Editing a nanobody against the GspE N-terminal domain

The target was a protein from a Gammaproteobacteria bacterium, annotated as containing the N-terminal domain of the type II secretion protein GspE.

Target sequence: MQTQRFGQFLINRGVVSEADIYAALASQEAEKDQLGQIAIKQGYLTVKQVMEVLREQAGTALYFGEVAISMGYLSEEELYLLLQFQQDSRPRLGEILVETGKLTGRERDRLLQEFKALSDRGEQAVHDKGAAVTGN

The binder was a 119-residue nanobody, numbered here sequentially along the chain rather than by an antibody scheme.

Starting sequence: QVQLVESGGGLVQAGGSLRLSCTASGRTSGIGVMAWFRQAPGKEREFLATVNWNTGSTYYMDSVKGRFTISRDKGKNTVYLQMDSLKPEDTAVYYCTAKVLDPYSSRYWGQGTQVTVSS

Structure prediction before any mutation:
Amino acid sequence: MQTQRFGQFLINRGVVSEADIYAALASQEAEKDQLGQIAIKQGYLTVKQVMEVLREQAGTALYFGEVAISMGYLSEEELYLLLQFQQDSRPRLGEILVETGKLTGRERDRLLQEFKALSDRGEQAVHDKGAAVTGN
Amino acid sequence: QVQLVESGGGLVQAGGSLRLSCTASGRTSGIGVMAWFRQAPGKEREFLATVNWNTGSTYYMDSVKGRFTISRDKGKNTVYLQMDSLKPEDTAVYYCTAKVLDPYSSRYWGQGTQVTVSS
């Protein structure tokens, strides 16, 4: 049983091109909130501290989080949490495809339901066969 | 400059509930977030849940999502962890933490409270 990501599902259905998916994934990454903004919003750093981290980061090859840890402003656990918040700030792939005209909102909703049903049917089929014959 | 005192731990049967409290005292103006961790014997410390002190927004690890609820009462300087549907594997020392938005990004830990879930 193979598990597919939604983007690959859309490509396999022929509703969007591979190029459309690559462009949407790039846009998704570009539209995420910056880690400094997340840190302020979520109550982990002040604006002043974020500005200090950005200044110290300049001219280095280090990521924001690495610099913030080295300055004592974040722990590794706090960085982990902020990265999770940052990931949650991204728009969904389907939202971007609608915004860029590659799907209609109705098509996105229909295809999400089909994707979910396929995943549920795959999980259901595995459990049913496993329970009837071998288990899973 | 911030002291954290946990309470509410104890012995409970599997399937039961407990509510932990953690009260912050001292120079508490500037608390940005409070959080709960736990550590079972022989295991690494595990993050469980956090709450943004000012907005009340919460985040949970998958291991406790749906069973544990973090909340806060700013007037009492207290964060809570409501633990429902407890399992023997929830047995651990539970720690409260606070992060203060000061020039040093100070972090504080409580002494911990024992939770024991029996079969």

The site covered two stretches of the target. One ran from I40 to Q49, including the G43–T46 loop. The other led from the G72–L74 loop into a helix bearing E77, E78, L81, Q84, F85 and D88.

All structures and binding outcomes here were computed by a prediction model, and none was measured in an assay. Each design was made from, and compared with, the best one so far, called the baseline. Edits always name binder residues.

1. Variant K99N/S105Y showed a large predicted loss in affinity. In the baseline, CDR3's K99 lay against target Y44, formed a salt bridge with E78 and hydrogen-bonded to the Y73 backbone, while binder S105 bonded to target Q49 and rested on Y73. The variant could not be placed reliably. Asparagine lacks lysine's reach and charge, and tyrosine is much bulkier than serine, so either edit could have been responsible.

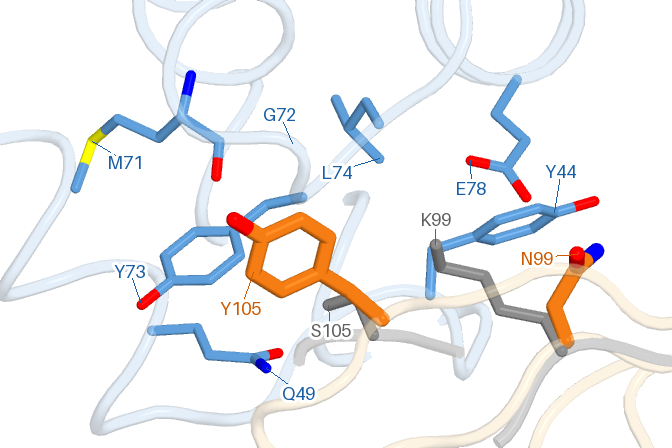
K99N/S105Y overlaid on the baseline pose near target Y44, Q49, Y73 and E78, with old side chains gray, new ones orange and target residues blue. Throughout, dashed lines are the polar contacts of just the one model drawn; some don't hold up in repeat predictions, and the text doesn't count them.

2. For binding, P103D/S105G was predicted to be about neutral. In CDR3, P103 had only grazed target Q49 and Y73, whereas aspartate formed a salt bridge with target K48. Glycine gave up serine's hydrogen bond to target Q49 and most of its contact with Y73. Gains and losses may have cancelled, and the baseline stayed.

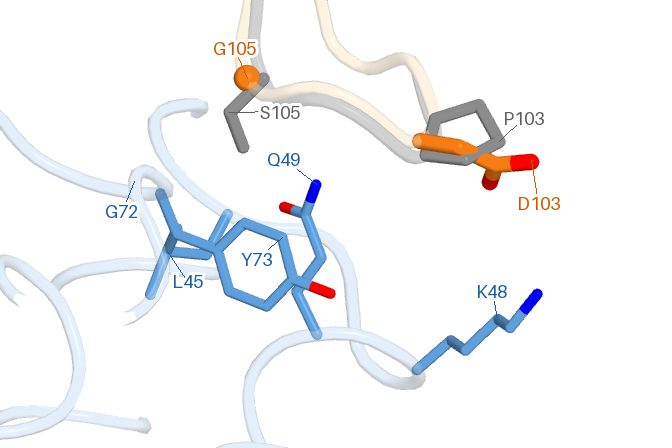
P103D/S105G beside target K48, Q49 and Y73.

3. N52Y/S105G was expected to weaken the complex greatly. N52, in CDR2, had hydrogen-bonded to the backbone of target K41 and Q42, and the variant found no dependable binding position. Since S105G had been tolerated in design 2, suspicion fell on the tyrosine, whose ring may not fit so close to the target's backbone.

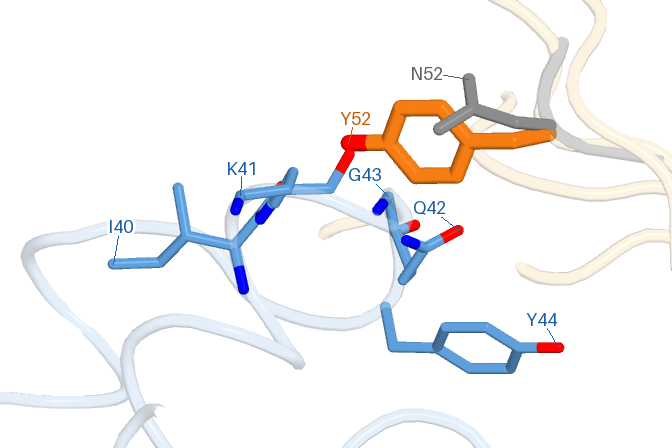
N52Y overlaid on the baseline pose near target K41 and Q42.

4. G32F/P103R brought a steep drop in predicted affinity, with no convincing complex. G32, in CDR1, had brushed target Q42 and G43, and P103 was similarly peripheral. Phenylalanine may have crowded its surroundings, or arginine may have been repelled by target K48, but the pair left this unresolved.

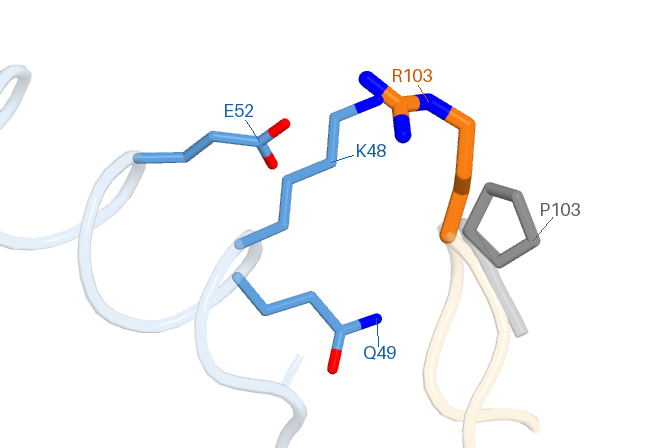
P103R overlaid on the baseline pose near target K48, Q49 and E52.

5. For predicted binding, V33W/K99I was highly detrimental. CDR1's V33 had sat against target G43 and Y44, where tryptophan would need far more room. Isoleucine could not reproduce K99's salt bridge to target E78 or its side-chain hydrogen bonding. The model offered no reliable arrangement to separate these explanations.

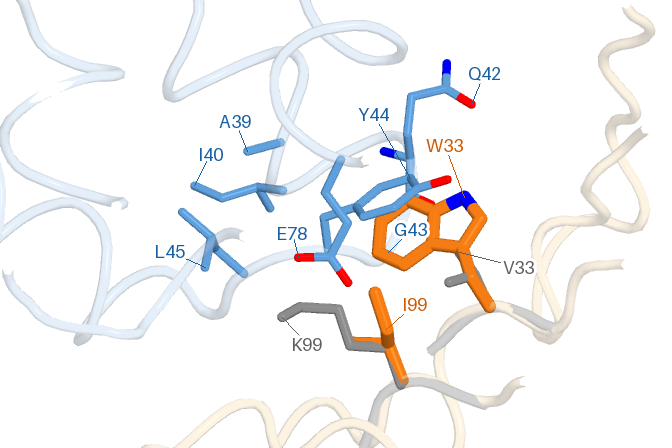
V33W/K99I overlaid on the baseline pose near target G43, Y44 and E78.

6. G32D was expected to weaken the complex severely. This edit alone left the placement uncertain, although glycine had made only faint contact with target Q42 and G43. CDR1 may need glycine's backbone freedom here, or there may be no room for a charged side chain.

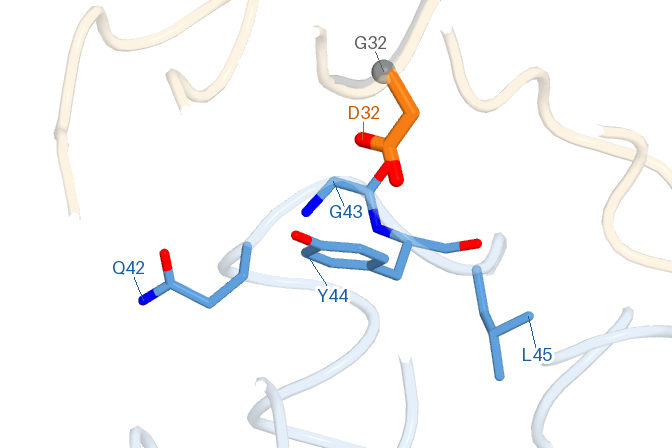
G32D overlaid on the baseline pose near target Q42 and G43.

7. Variant N52D/P103F showed a large predicted loss in affinity and no trustworthy pose. Aspartate matches asparagine in size but lacks the amide that can donate hydrogen bonds to backbone carbonyls, such as those of target K41 and Q42. That was a plausible cause, though replacing the rigid P103 with a large ring could also have disturbed CDR3.

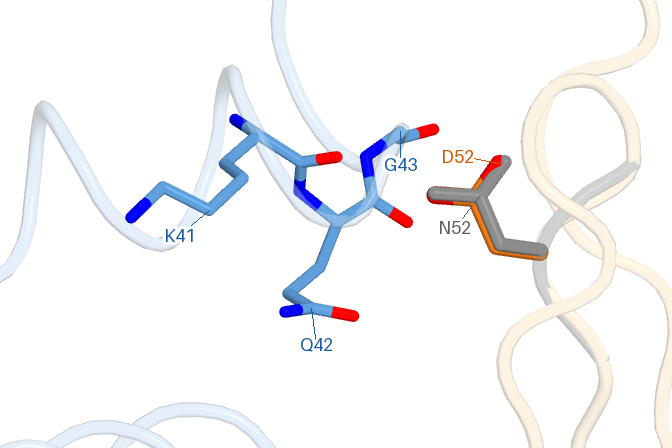
N52D overlaid on the baseline pose near target K41 and Q42.

8. For binding, R107T was predicted to be beneficial. This CDR3 edit traded a salt bridge with target E78 for a hydrogen bond to the same residue. Elsewhere, binder R45 gained a salt bridge with target E77 and binder F47 met target F85, while binder T50 and N52 each lost a hydrogen bond. With binder K99 already paired to target E78, a short polar neighbour may have fitted better than a second long cation. R107T was carried forward.

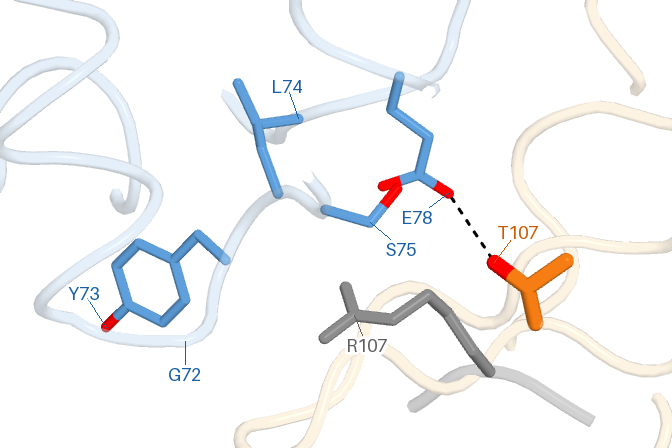
R107T beside target Y73, S75 and E78.

9. V33A/Y104K was expected to strengthen the complex. Alanine kept valine's contacts with target G43 and Y44, and lysine in CDR3, like the tyrosine before it, only skimmed target G72. Binder T50 regained its hydrogen bond to target Y44 and binder Y59 bonded to the target's Q84 backbone, though binder S105 lost its bond to target Q49. A smaller residue 33 may have let CDR2 settle closer, but neither edit was tested alone. Both joined the baseline.

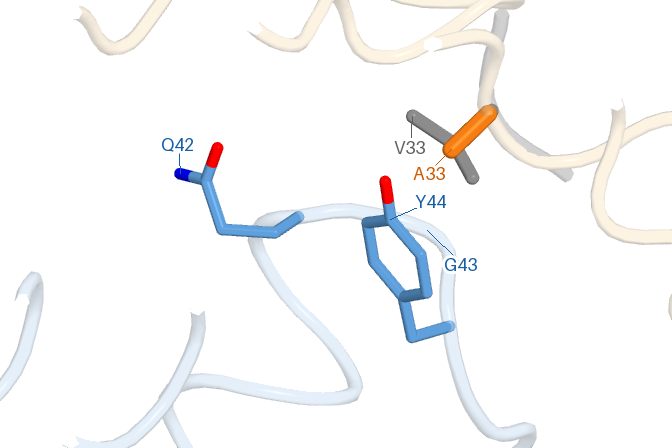
V33A beside target Q42, G43 and Y44.

10. Y59E/S105R brought a large fall in predicted affinity. CDR2's Y59 had lain along target Q84, F85 and D88, hydrogen-bonding to D88 and to the backbone of the other two. Glutamate lost those bonds, touched only target Q42 and F85, and put a negative charge on an acidic face. Arginine stayed against target Y73 but lost serine's bond to its backbone. Either loss could have contributed.

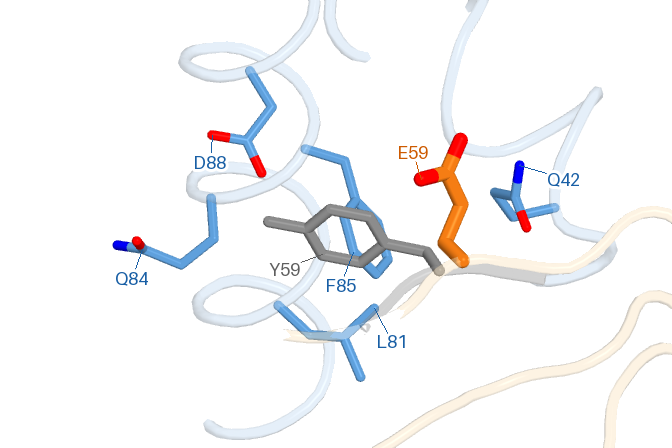
Y59E among target Q42, Q84, F85 and D88.

11. For predicted binding, L101E/S105N was detrimental. CDR3's L101 had covered the target loop from G43 to T46, whereas glutamate reached only T46. Asparagine added hydrogen bonds to target Q49 and the Y44 backbone while keeping the one to Y73. These apparently could not make up for the lost hydrophobic contact.

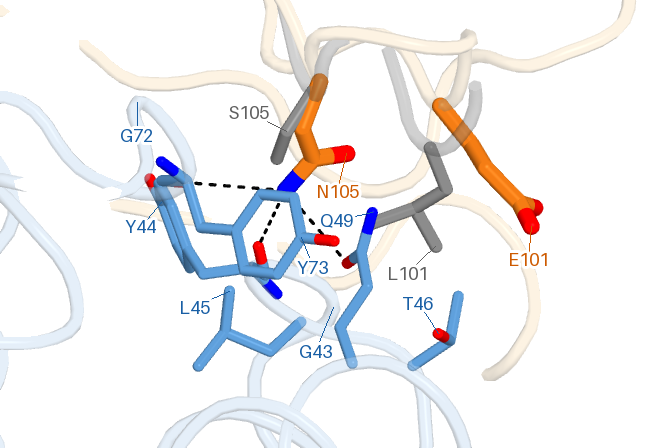
L101E/S105N beside the target's G43–T46 loop, Q49 and Y73.

12. A33P/Y59I was expected to weaken the complex. Proline kept alanine's contacts with target G43 and Y44. Isoleucine nestled against target Q42, L81 and F85 but made none of tyrosine's hydrogen bonds. This suggested that a hydrophobic side chain was not enough at 59, although proline might also have strained CDR1.

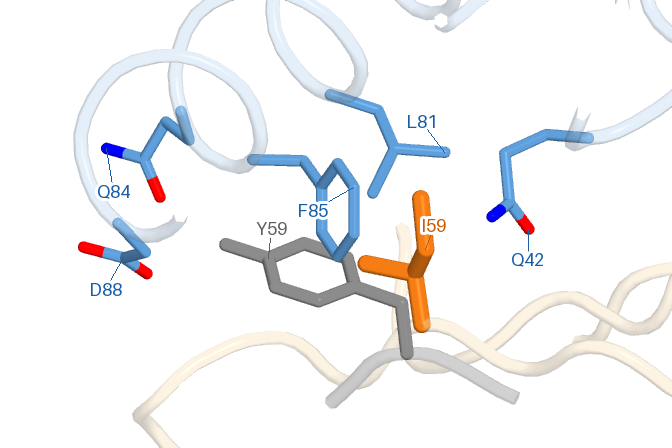
Y59I among target Q42, L81, F85 and D88.

13. Variant N52Y/L101G showed a large predicted loss in affinity, and the model could not settle on a complex. Tyrosine removed the amide that had bonded to the target's K41 backbone, while glycine removed the side chain covering the target's G43–T46 loop. Both edits may have hurt.

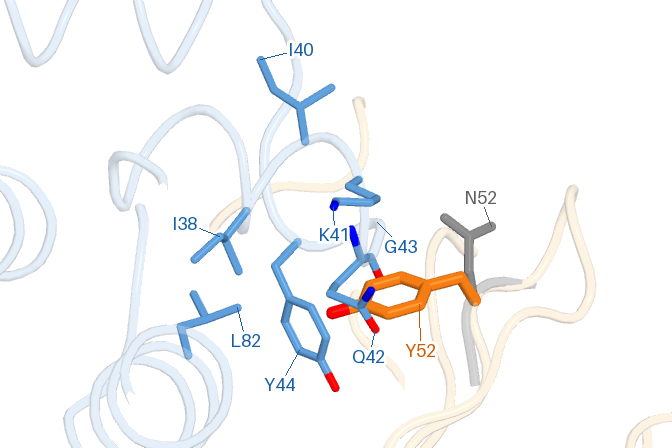
N52Y overlaid on the baseline pose near target K41, Q42 and Y44.

14. For binding, G32S/A33L was predicted to be highly detrimental. Both edits enlarged CDR1 residues facing target Q42, G43 and Y44, and no credible pose emerged. Crowding would fit the earlier results at both positions, though the two effects were not separated.

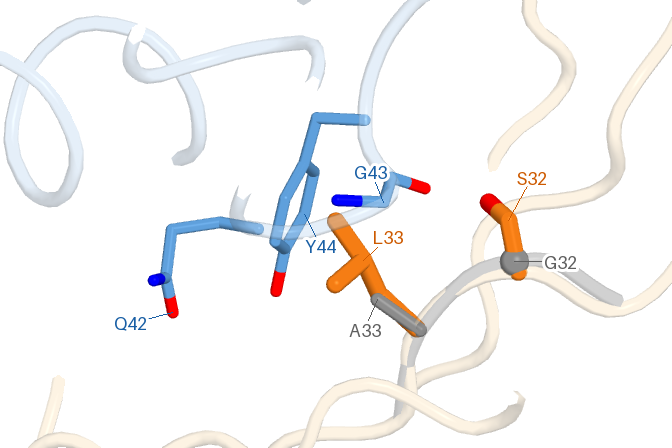
G32S/A33L overlaid on the baseline pose near target Q42, G43 and Y44.

15. S106T was expected to leave the complex about unchanged. Neither serine nor threonine at this CDR3 position made lasting contact with the target, so the added methyl group probably had little to affect. The edit was not kept.

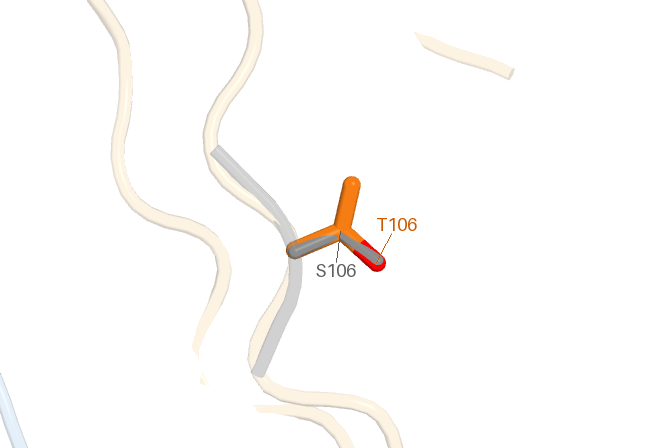
S106T, with no target residue close enough to be drawn.

16. Variant T55D/S105P showed a predicted gain in affinity. Position 55, in CDR2, had no steady contact before or after. Proline gave up serine's bond to the target's Y73 backbone but tucked against target L45, Q49 and Y73. Binder L101 slipped off target G43 and took over from binder D102 in making a backbone hydrogen bond to target Q49. A snugger, stiffer CDR3 was a plausible explanation, though T55D could have contributed. Both edits were carried forward.

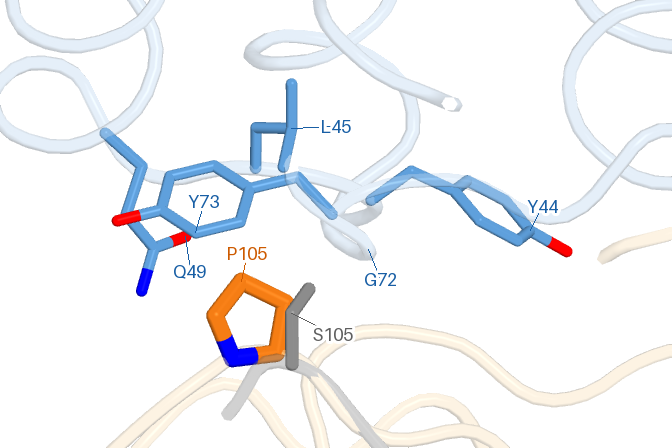
S105P beside target L45, Q49 and Y73.

17. For predicted binding, A33S/L101R was highly detrimental, and the placement became unreliable. Serine brought a hydroxyl to alanine's spot against target G43 and Y44. Arginine put a long, charged chain where leucine had covered target Y44, L45 and T46. Both contacts may prefer nonpolar side chains.

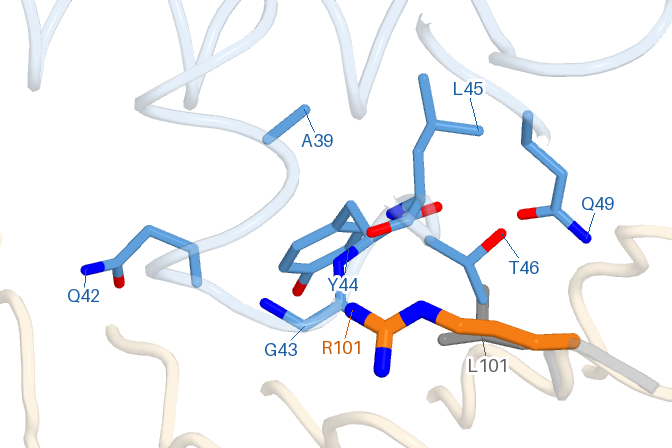
L101R overlaid on the baseline pose near target Y44, L45, T46 and Q49.

18. A33Q was expected to weaken the complex greatly. Glutamine still met target Y44 but lost G43. Three CDR2 contacts also went: binder T50 to target Y44, binder N52 to target Q42, and binder Y59 to the target's Q84 backbone. As the only edit, this longer, polar side chain seemed to have pushed the neighbouring loop out of place.

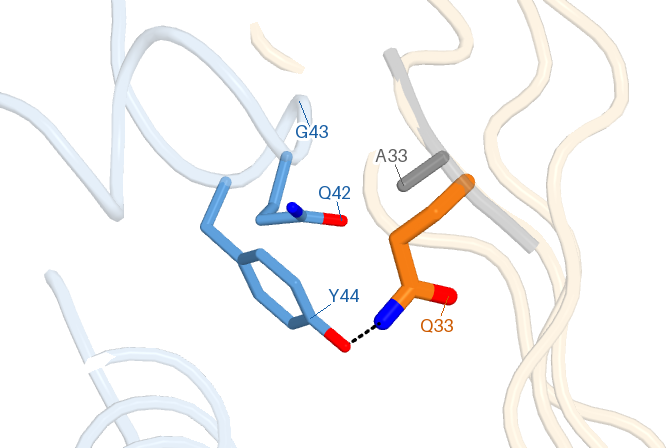
A33Q beside target Q42, G43 and Y44.

The best overall was design 16, carrying V33A/T55D/Y104K/S105P/R107T. Its predicted binding was far better than the starting nanobody's, and the modelled interface was moderately confident.

Final sequence: QVQLVESGGGLVQAGGSLRLSCTASGRTSGIGAMAWFRQAPGKEREFLATVNWNDGSTYYMDSVKGRFTISRDKGKNTVYLQMDSLKPEDTAVYYCTAKVLDPKPSTYWGQGTQVTVSS

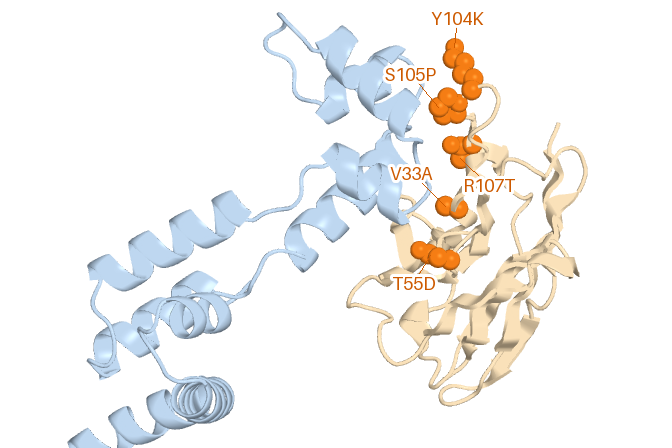
The final complex, with the target pale blue, the binder pale orange and side chains that differ from the start as orange spheres.

For this target, the predictions favored a close fit around its G43–T46 loop. On the binder, that meant glycine at 32, a small nonpolar residue such as alanine at 33, and leucine at 101, with T50 and N52 supplying hydrogen bonds to target Y44 and the K41 backbone. Proline at binder 105 suited the patch formed by target L45, Q49 and Y73.

Along the target's helix, they favored lysine at binder 99 and threonine at 107 to share target E78, and tyrosine at 59 for both packing and hydrogen bonds near target Q84, F85 and D88. Framework residues F37, F47, M61 and W109 completed the contact with that helix but were never varied.

The predictions argued against aspartate at binder 32 and glutamine at 33, each tested alone. With less certainty, because the edits came in pairs, they disfavored other bulky residues at those positions, charge at 101, and replacing N52, Y59 or K99.